The target is the PucR C-terminal helix-turn-helix domain-containing protein from Micrococcaceae.

Target sequence: MENFTTAAFRHRSLWALLRDDAELAVTLRAFFDASLDVAECAKRMQLHKNTVYYRIGKVSRITDLDFGNPRHSLVALLHVQEWAGTQKEHVGQK

Starting nanobody, numbered sequentially along the chain: QVQLVESGGGLVQAGGSLRLSCAASGSSLDDDKVGWYRQAPGKQRELVAAIYFRSLKDYADSVKGRFTLSRDNAKNTVYLQMNSLKPEDTAVYYCNVESRRSYWGQGTQVTVSS

Predicted starting complex, target first:
Amino acid sequence: MENFTTAAFRHRSLWALLRDDAELAVTLRAFFDASLDVAECAKRMQLHKNTVYYRIGKVSRITDLDFGNPRHSLVALLHVQEWAGTQKEHVGQK
Amino acid sequence: QVQLVESGGGLVQAGGSLRLSCAASGSSLDDDKVGWYRQAPGKQRELVAAIYFRSLKDYADSVKGRFTLSRDNAKNTVYLQMNSLKPEDTAVYYCNVESRRSYWGQGTQVTVSS
């Protein structure tokens, strides 16, 4: 086990979703950047609100995460940040 | 096809309470946006309260602290508890489910007299 904290909080279906579905992953990241506000997320992504509702709802259904539960939202945020760090076009040294 | 049945509206004195119910059939409510809108005569329909993404709740500023939205997934029903009612709460209240399509109930009248 490389990292106790990572192993203790790894959510397998969310990690698989982020790895395999870039559209949902990018949308979920933007949703957290928008502080879980669908209208702000949609504005930032230049999408209709209904598209954001559909995508985030799909994430919640697939992963069984409840975005109204702060612990679930924290788990999801941590996975999204780890996923973002693995994207090769993000060489953010600062 | 989703069917929505609203109940609980009526006439109530200012300061009183009402509880609206919306029972859904033909769809699960647990991962769709489900909530209540209202429309007063001559005004646009406005969001009152909604639940989405399982339990994330949103309330209009004008009803915060007075209205409470809840859901019973076993009964596929959403409730709006309306306390401290004011004449400006008078409107037709509509249950709404947003999924791939938007579904609306027929509306229930709430009238608050002073």

All structures and binding effects described here are predicted by computation, not measured.

Q: What happens with F53R+R100Y, in the binder's CDR2 and CDR3?

A: The mutant is predicted to bind worse, and the model cannot place it reliably. The binder's Phe53 sits against target Phe31, Val38, Tyr53, Ile56, Gly57 and Phe67, while its Arg100 has no stable contact. A charge probably suits that hydrophobic pocket poorly, though the pair of mutations leaves the cause open.

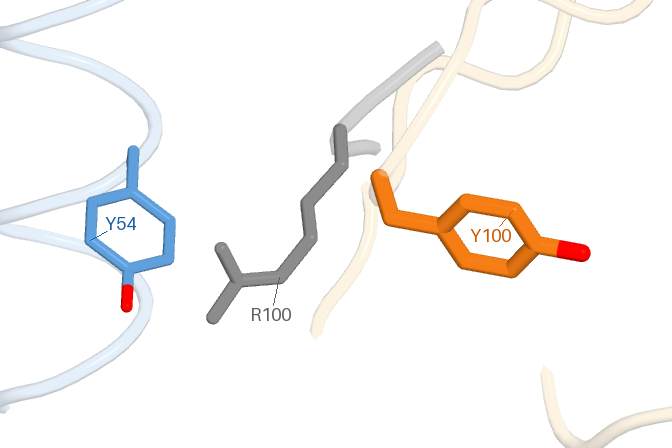
R100Y near target Tyr54, overlaid on the earlier pose, with the old side chain gray, the new one orange and the target blue. Only one of the repeated predictions is pictured each time, with dashes for its possible hydrogen bonds; the discussion ignores those that don't recur across predictions.

Q: How does D31Y+R54N, in CDR1 and CDR2, compare with the start?

A: It scores below it, with no dependable binding mode. The binder's Asp31 only grazes target Arg61, but its Arg54 forms a salt bridge with target Asp64 and lies against Asp66. Short, neutral asparagine cannot supply that charge pairing, which may be the greater loss.

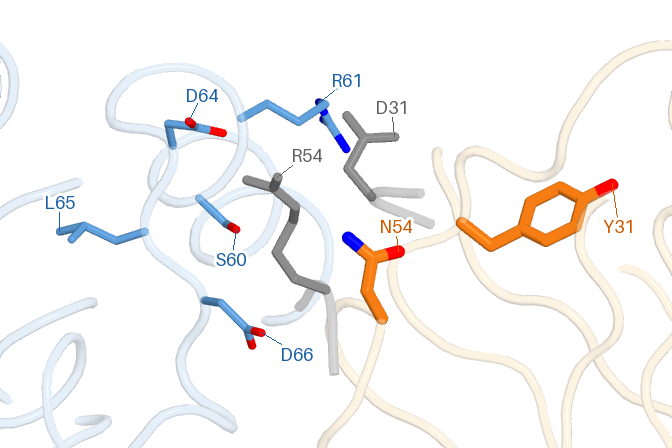
R54N and D31Y with target Ser60, Arg61, Asp64, Leu65 and Asp66.

Q: And S55R+R100V, in CDR2 and CDR3?

A: This pair is expected to hurt, and its placement is uncertain. The binder's Ser55 hydrogen bonds to target Asp66 through both backbone and side chain. Arginine complements aspartate in charge, but may be too long for this close fit. An effect of the valine cannot be excluded.

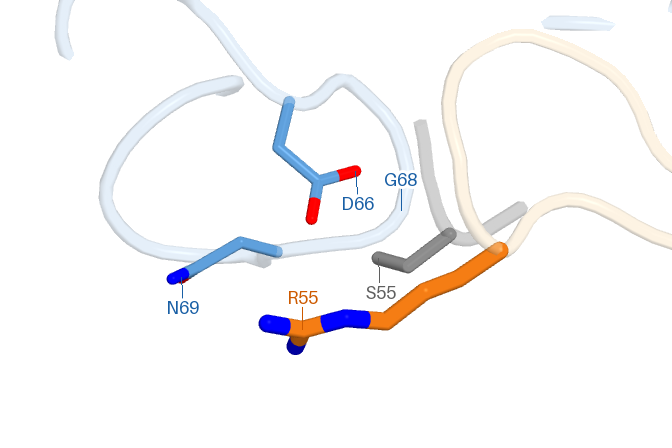
S55R with target Asp66, Gly68 and Asn69.

Q: What does D58Q do in CDR2?

A: It is predicted to boost binding, and the mutant becomes the best design so far. The binder's Asp58 has no lasting contact, whereas Gln58 brushes target Asp37 and Val38. Such light contact explains little alone, but removing a negative charge near Asp37 plausibly eases repulsion.

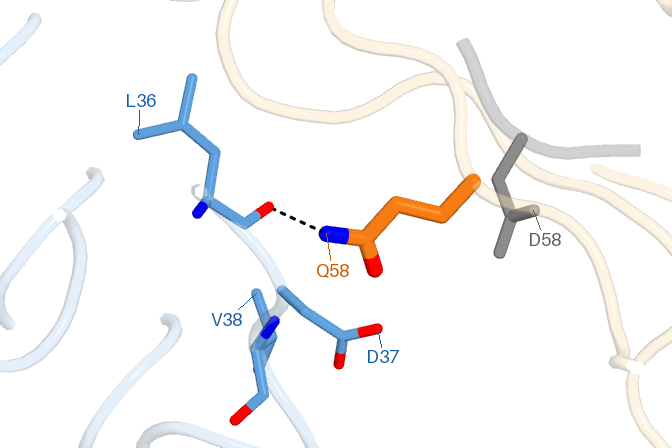
D58Q with target Leu36, Asp37 and Val38.

Q: With Gln58 in place, what comes of D30R+R100G, in CDR1 and CDR3?

A: Predicted binding is essentially unchanged, so neither mutation is kept. Unlike Asp30, the binder's new Arg30 reaches the target, forming a salt bridge with Asp64. Position 100 stays unengaged as glycine. An extra salt bridge need not be a net gain, perhaps because charged groups give up water to form it.

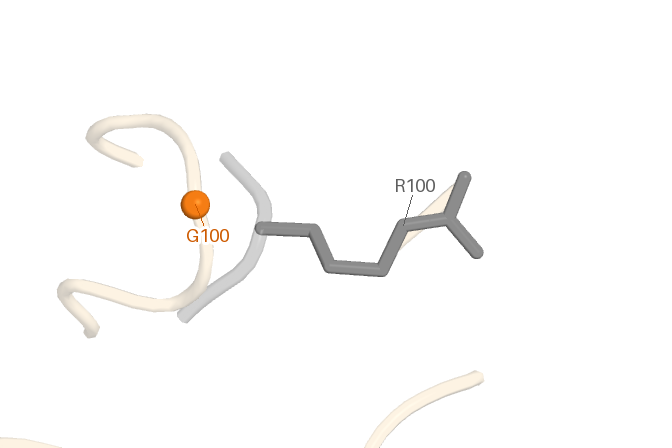
R100G, with no target residue close enough to be drawn.

Q: How does K33F fare in CDR1?

A: By the model, the mutant is less likely to bind, and it is set aside. The binder's Lys33 rests on target Tyr53, and so does Phe33. Aromatic rings often pair well, but the contacts do not explain this decline.

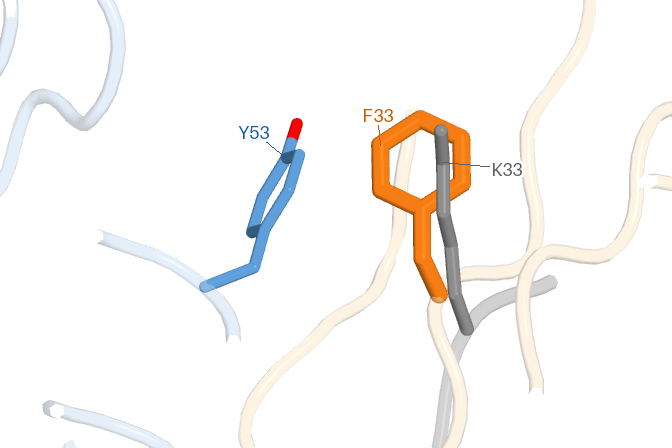
K33F with target Tyr53.

Q: What about L29I, also in CDR1?

A: It scores about level with the best design so far and is not adopted. Neither side chain holds a contact with the target. The binder's Gln58 now leans on target Asp37, without noticeable predicted benefit.

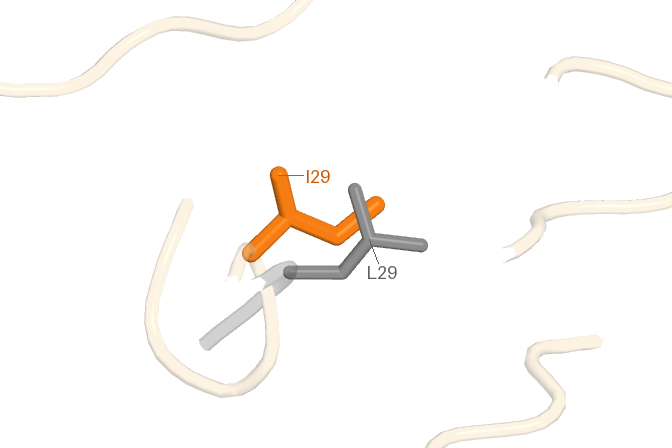
L29I, with no target residue near enough to appear.

Q: What happens when CDR1 and CDR2 change together in K33F+Y52A?

A: The mutant is predicted to bind far better and becomes the best design so far, with Gln58 retained. Binder positions 33 and 52 both touch target Tyr53, before and after. The new contacts appear elsewhere: the binder's Phe53 makes a backbone-to-backbone hydrogen bond with target Phe67, its Leu56 reaches target Phe31, and its Gln58 hydrogen bonds to the backbone of target Val38.

Since K33F alone scores lower, Ala52 either drives the gain or lets Phe33 contribute; Y52A is not tested alone. Trimming the bulky tyrosine may make room for the new ring and let CDR2 settle closer.

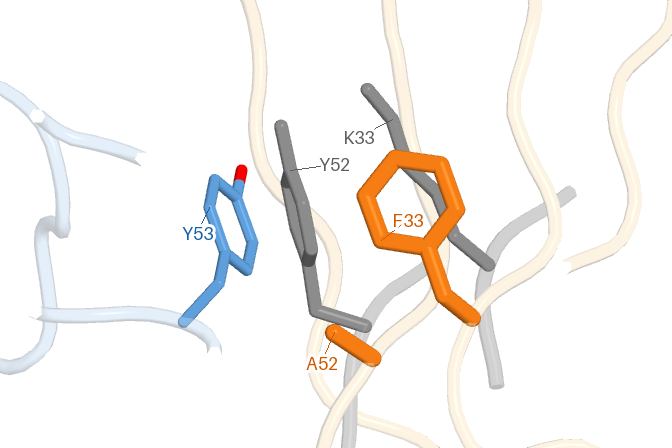
Y52A and K33F with target Tyr53.

Q: On this background, what does F53Y do in CDR2?

A: It is predicted to diminish binding sharply, and no reliable complex emerges. The binder's Phe53 occupies the hydrophobic pocket and bonds to the backbone of target Phe67. Tyrosine adds only a hydroxyl, which suggests the pocket lacks either room or a partner for it.

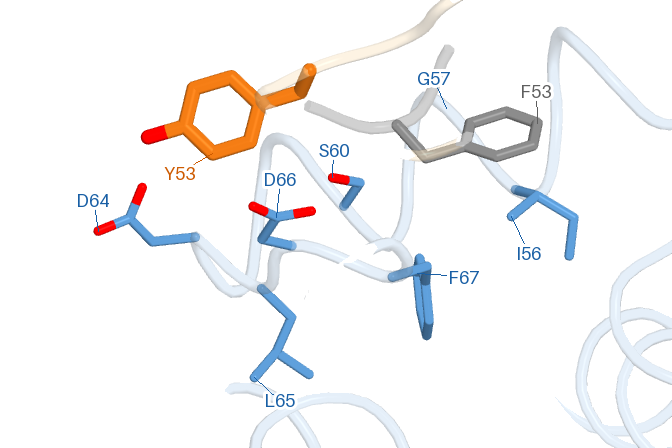
F53Y overlaid on the earlier pose, with target Ile56, Gly57, Ser60 and Asp64 through Phe67.

Q: And R54L, one residue along?

A: This mutant scores far below the best design so far. The binder's Leu54 still lies against target Asp66, but loses arginine's salt bridge to target Asp64 and its hydrogen bond to that residue's backbone. Other binder-to-target contacts go too: Leu56 with Leu36, Gln58 with the Val38 backbone, and the salt bridge from framework Lys64 to Asp37. Arginine thus seems to steady the wider interface.

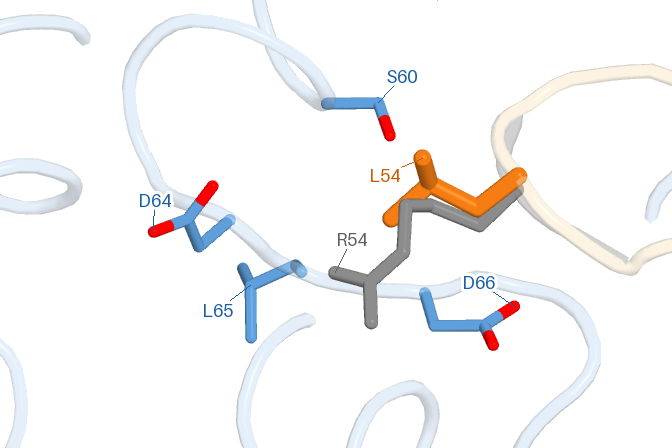
R54L with target Ser60, Asp64, Leu65 and Asp66.

Q: What is the effect of A52D in CDR2?

A: It is expected to hurt badly, and the model finds no trustworthy placement. The binder's Ala52 nestles against target Tyr53. Aspartate adds size and charge, and burying a carboxylate beside that ring is probably costly.

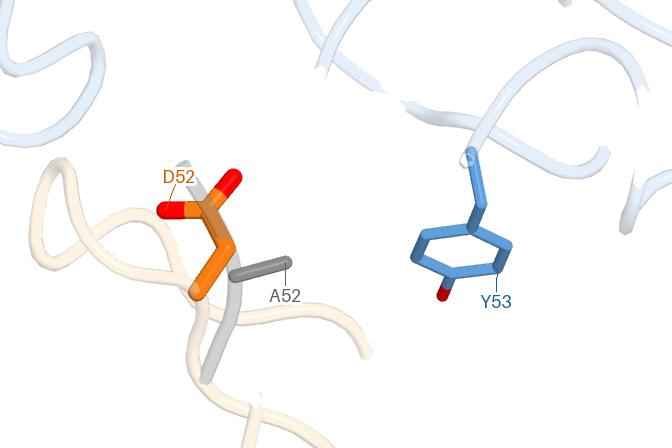
A52D overlaid on the earlier pose, with target Tyr53.

Q: How does F53K fare?

A: The model finds this mutant much less likely to bind and cannot settle on a complex. Lysine replaces the binder's flat ring with a flexible, charged chain, presumably a poor match for target Phe31, Ile56 and Phe67.

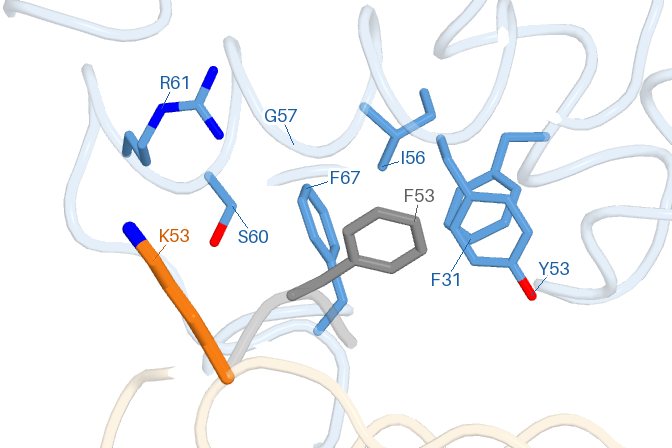
F53K overlaid on the earlier pose, with target Phe31, Tyr53, Ile56, Gly57, Ser60, Arg61 and Phe67.

Q: What about F53L at the same position?

A: Predicted binding is again far worse, with the pose unresolved. Leucine keeps the hydrophobic character of the binder's Phe53, but is smaller and branched. The pocket appears to need the ring's size and shape as well.

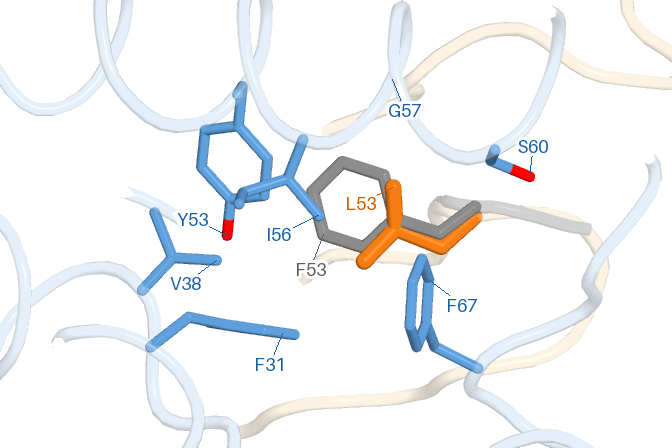
F53L with target Phe31, Val38, Tyr53, Ile56, Gly57, Ser60 and Phe67.

Q: What follows from F33L+S55D, in CDR1 and CDR2?

A: The pair is predicted to diminish binding greatly, leaving no credible arrangement. The binder gives up the ring that meets target Tyr53, and trades the serine that hydrogen bonds to target Asp66 for a like-charged aspartate. Repulsion is plausible, but the mutations cannot be separated here.

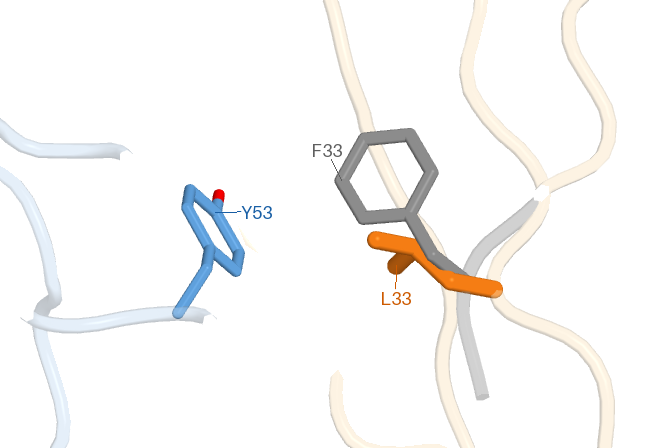
F33L overlaid on the earlier pose, with target Tyr53.

Q: How does F33I+R54G compare?

A: It scores well below the best design so far, and its position on the target is uncertain. The binder's Phe33 becomes a branched side chain, while glycine removes the group that grips target Asp64 and may loosen CDR2. Given R54L, losing arginine could suffice, though isoleucine may contribute.

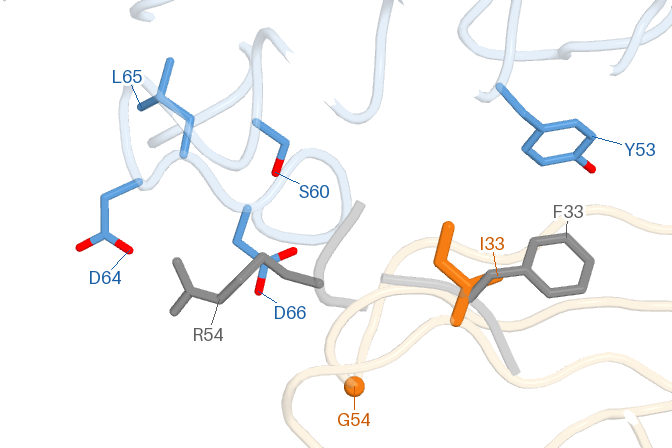
R54G and F33I overlaid on the earlier pose, with target Tyr53, Ser60, Asp64, Leu65 and Asp66.

Q: What does F53N+Q58Y do within CDR2?

A: By the model, binding becomes much less likely, and no convincing pose is found. Small, polar asparagine probably underfills the target's pocket. Tyrosine also replaces the binder's Gln58, which hydrogen bonds to the backbone of target Leu36 and Val38 and rests against Val38 and Tyr53. Either change could be responsible.

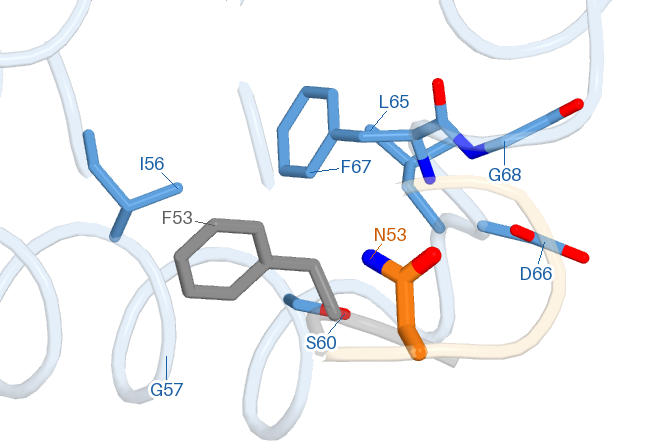
F53N overlaid on the earlier pose, with target Ile56, Gly57, Ser60 and Leu65 through Gly68.

Q: And R54E+L56I, in the same loop?

A: These mutations are expected to hurt severely, and the complex is not reliably modelled. Glutamate reverses the binder's charge beside target Asp64 and Asp66, likely causing repulsion. Isoleucine may also alter the fit that the binder's Leu56 has with target Phe31, Leu36, Phe67 and Gly68, but its share is unknown.

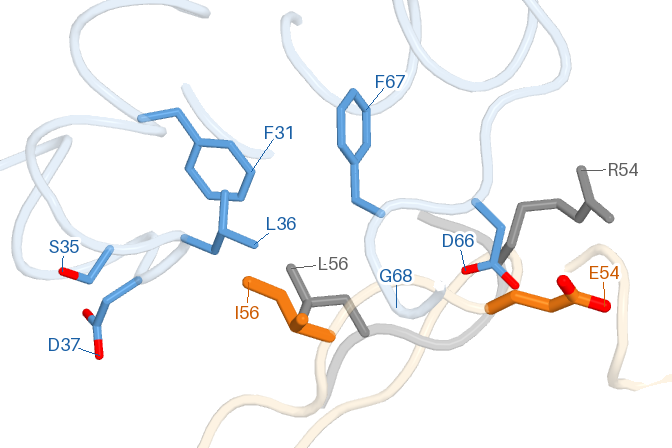
L56I and R54E overlaid on the earlier pose, with target Phe31, Ser35, Leu36, Asp37, Asp66, Phe67 and Gly68.

Q: What happens with Q58L?

A: The mutant is predicted to bind much worse. The binder's Leu58 only skims target Leu36 and Tyr53, and lacks glutamine's hydrogen bonds to the backbone of target Leu36 and Val38. Alongside D58Q, this suggests the site prefers a neutral polar group with enough reach.

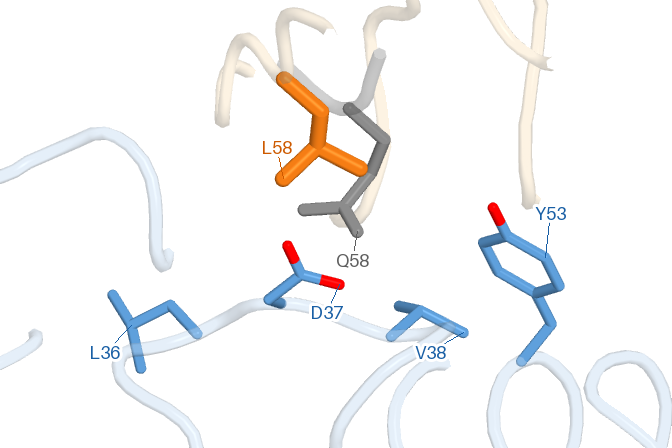
Q58L with target Leu36, Asp37, Val38 and Tyr53.

Q: What does F33D do in CDR1?

A: It scores below the best design so far. The binder's Phe33 presses against target Tyr53, which Asp33 hardly reaches. With Ala52 present, a broad nonpolar side chain seems to serve better here than a short, charged one.

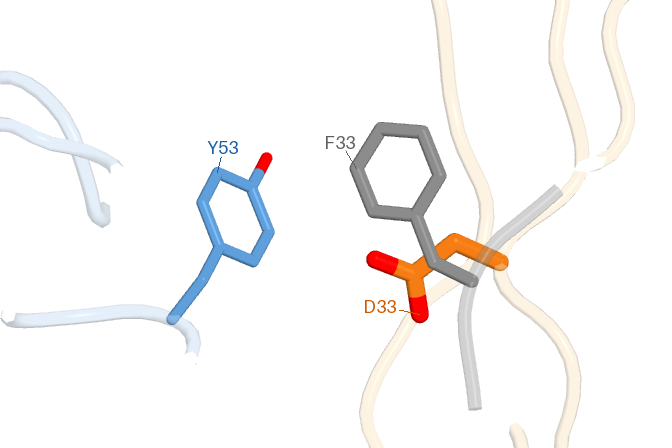
F33D with target Tyr53.

The best design overall carries K33F+Y52A+D58Q. It is predicted to bind far better than the start, and its interface is modelled with confidence.

Final sequence: QVQLVESGGGLVQAGGSLRLSCAASGSSLDDDFVGWYRQAPGKQRELVAAIAFRSLKQYADSVKGRFTLSRDNAKNTVYLQMNSLKPEDTAVYYCNVESRRSYWGQGTQVTVSS

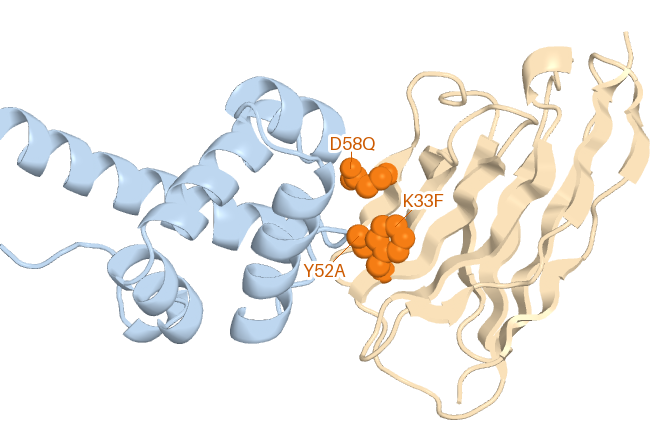
The whole final complex, with the target pale blue, the binder pale orange and side chains that differ from the start as orange spheres.

The predictions favor an interface carried by CDR2. At its center, binder position 53 calls for phenylalanine in the pocket formed by target Phe31, Val38, Tyr53, Ile56, Gly57 and Phe67. Beside it, they favor Arg54 against target Asp64 and Gln58 bonding to the backbone of target Leu36 and Val38. Around target Tyr53, they favor small Ala52 together with aromatic Phe33.

The binder's Ser55, which hydrogen bonds to target Asp66, and its hydrophobic Leu56 look worth keeping, although neither is mutated alone. The final model also has binder Leu47 against target Tyr53, and salt bridges from binder Asp32 to target Arg61 and from binder Lys64 to target Asp37, all untested by mutation.

The predictions argue against even conservative replacements of the binder's Phe53, against losing the charge at 54 or the amide at 58, and against introducing Phe33 while Tyr52 remains. Acidic residues at binder positions 33, 52 and 58 are disfavored, and probably at 54 and 55 too. The changes tried at 29, 30 and 100 bring no predicted gain.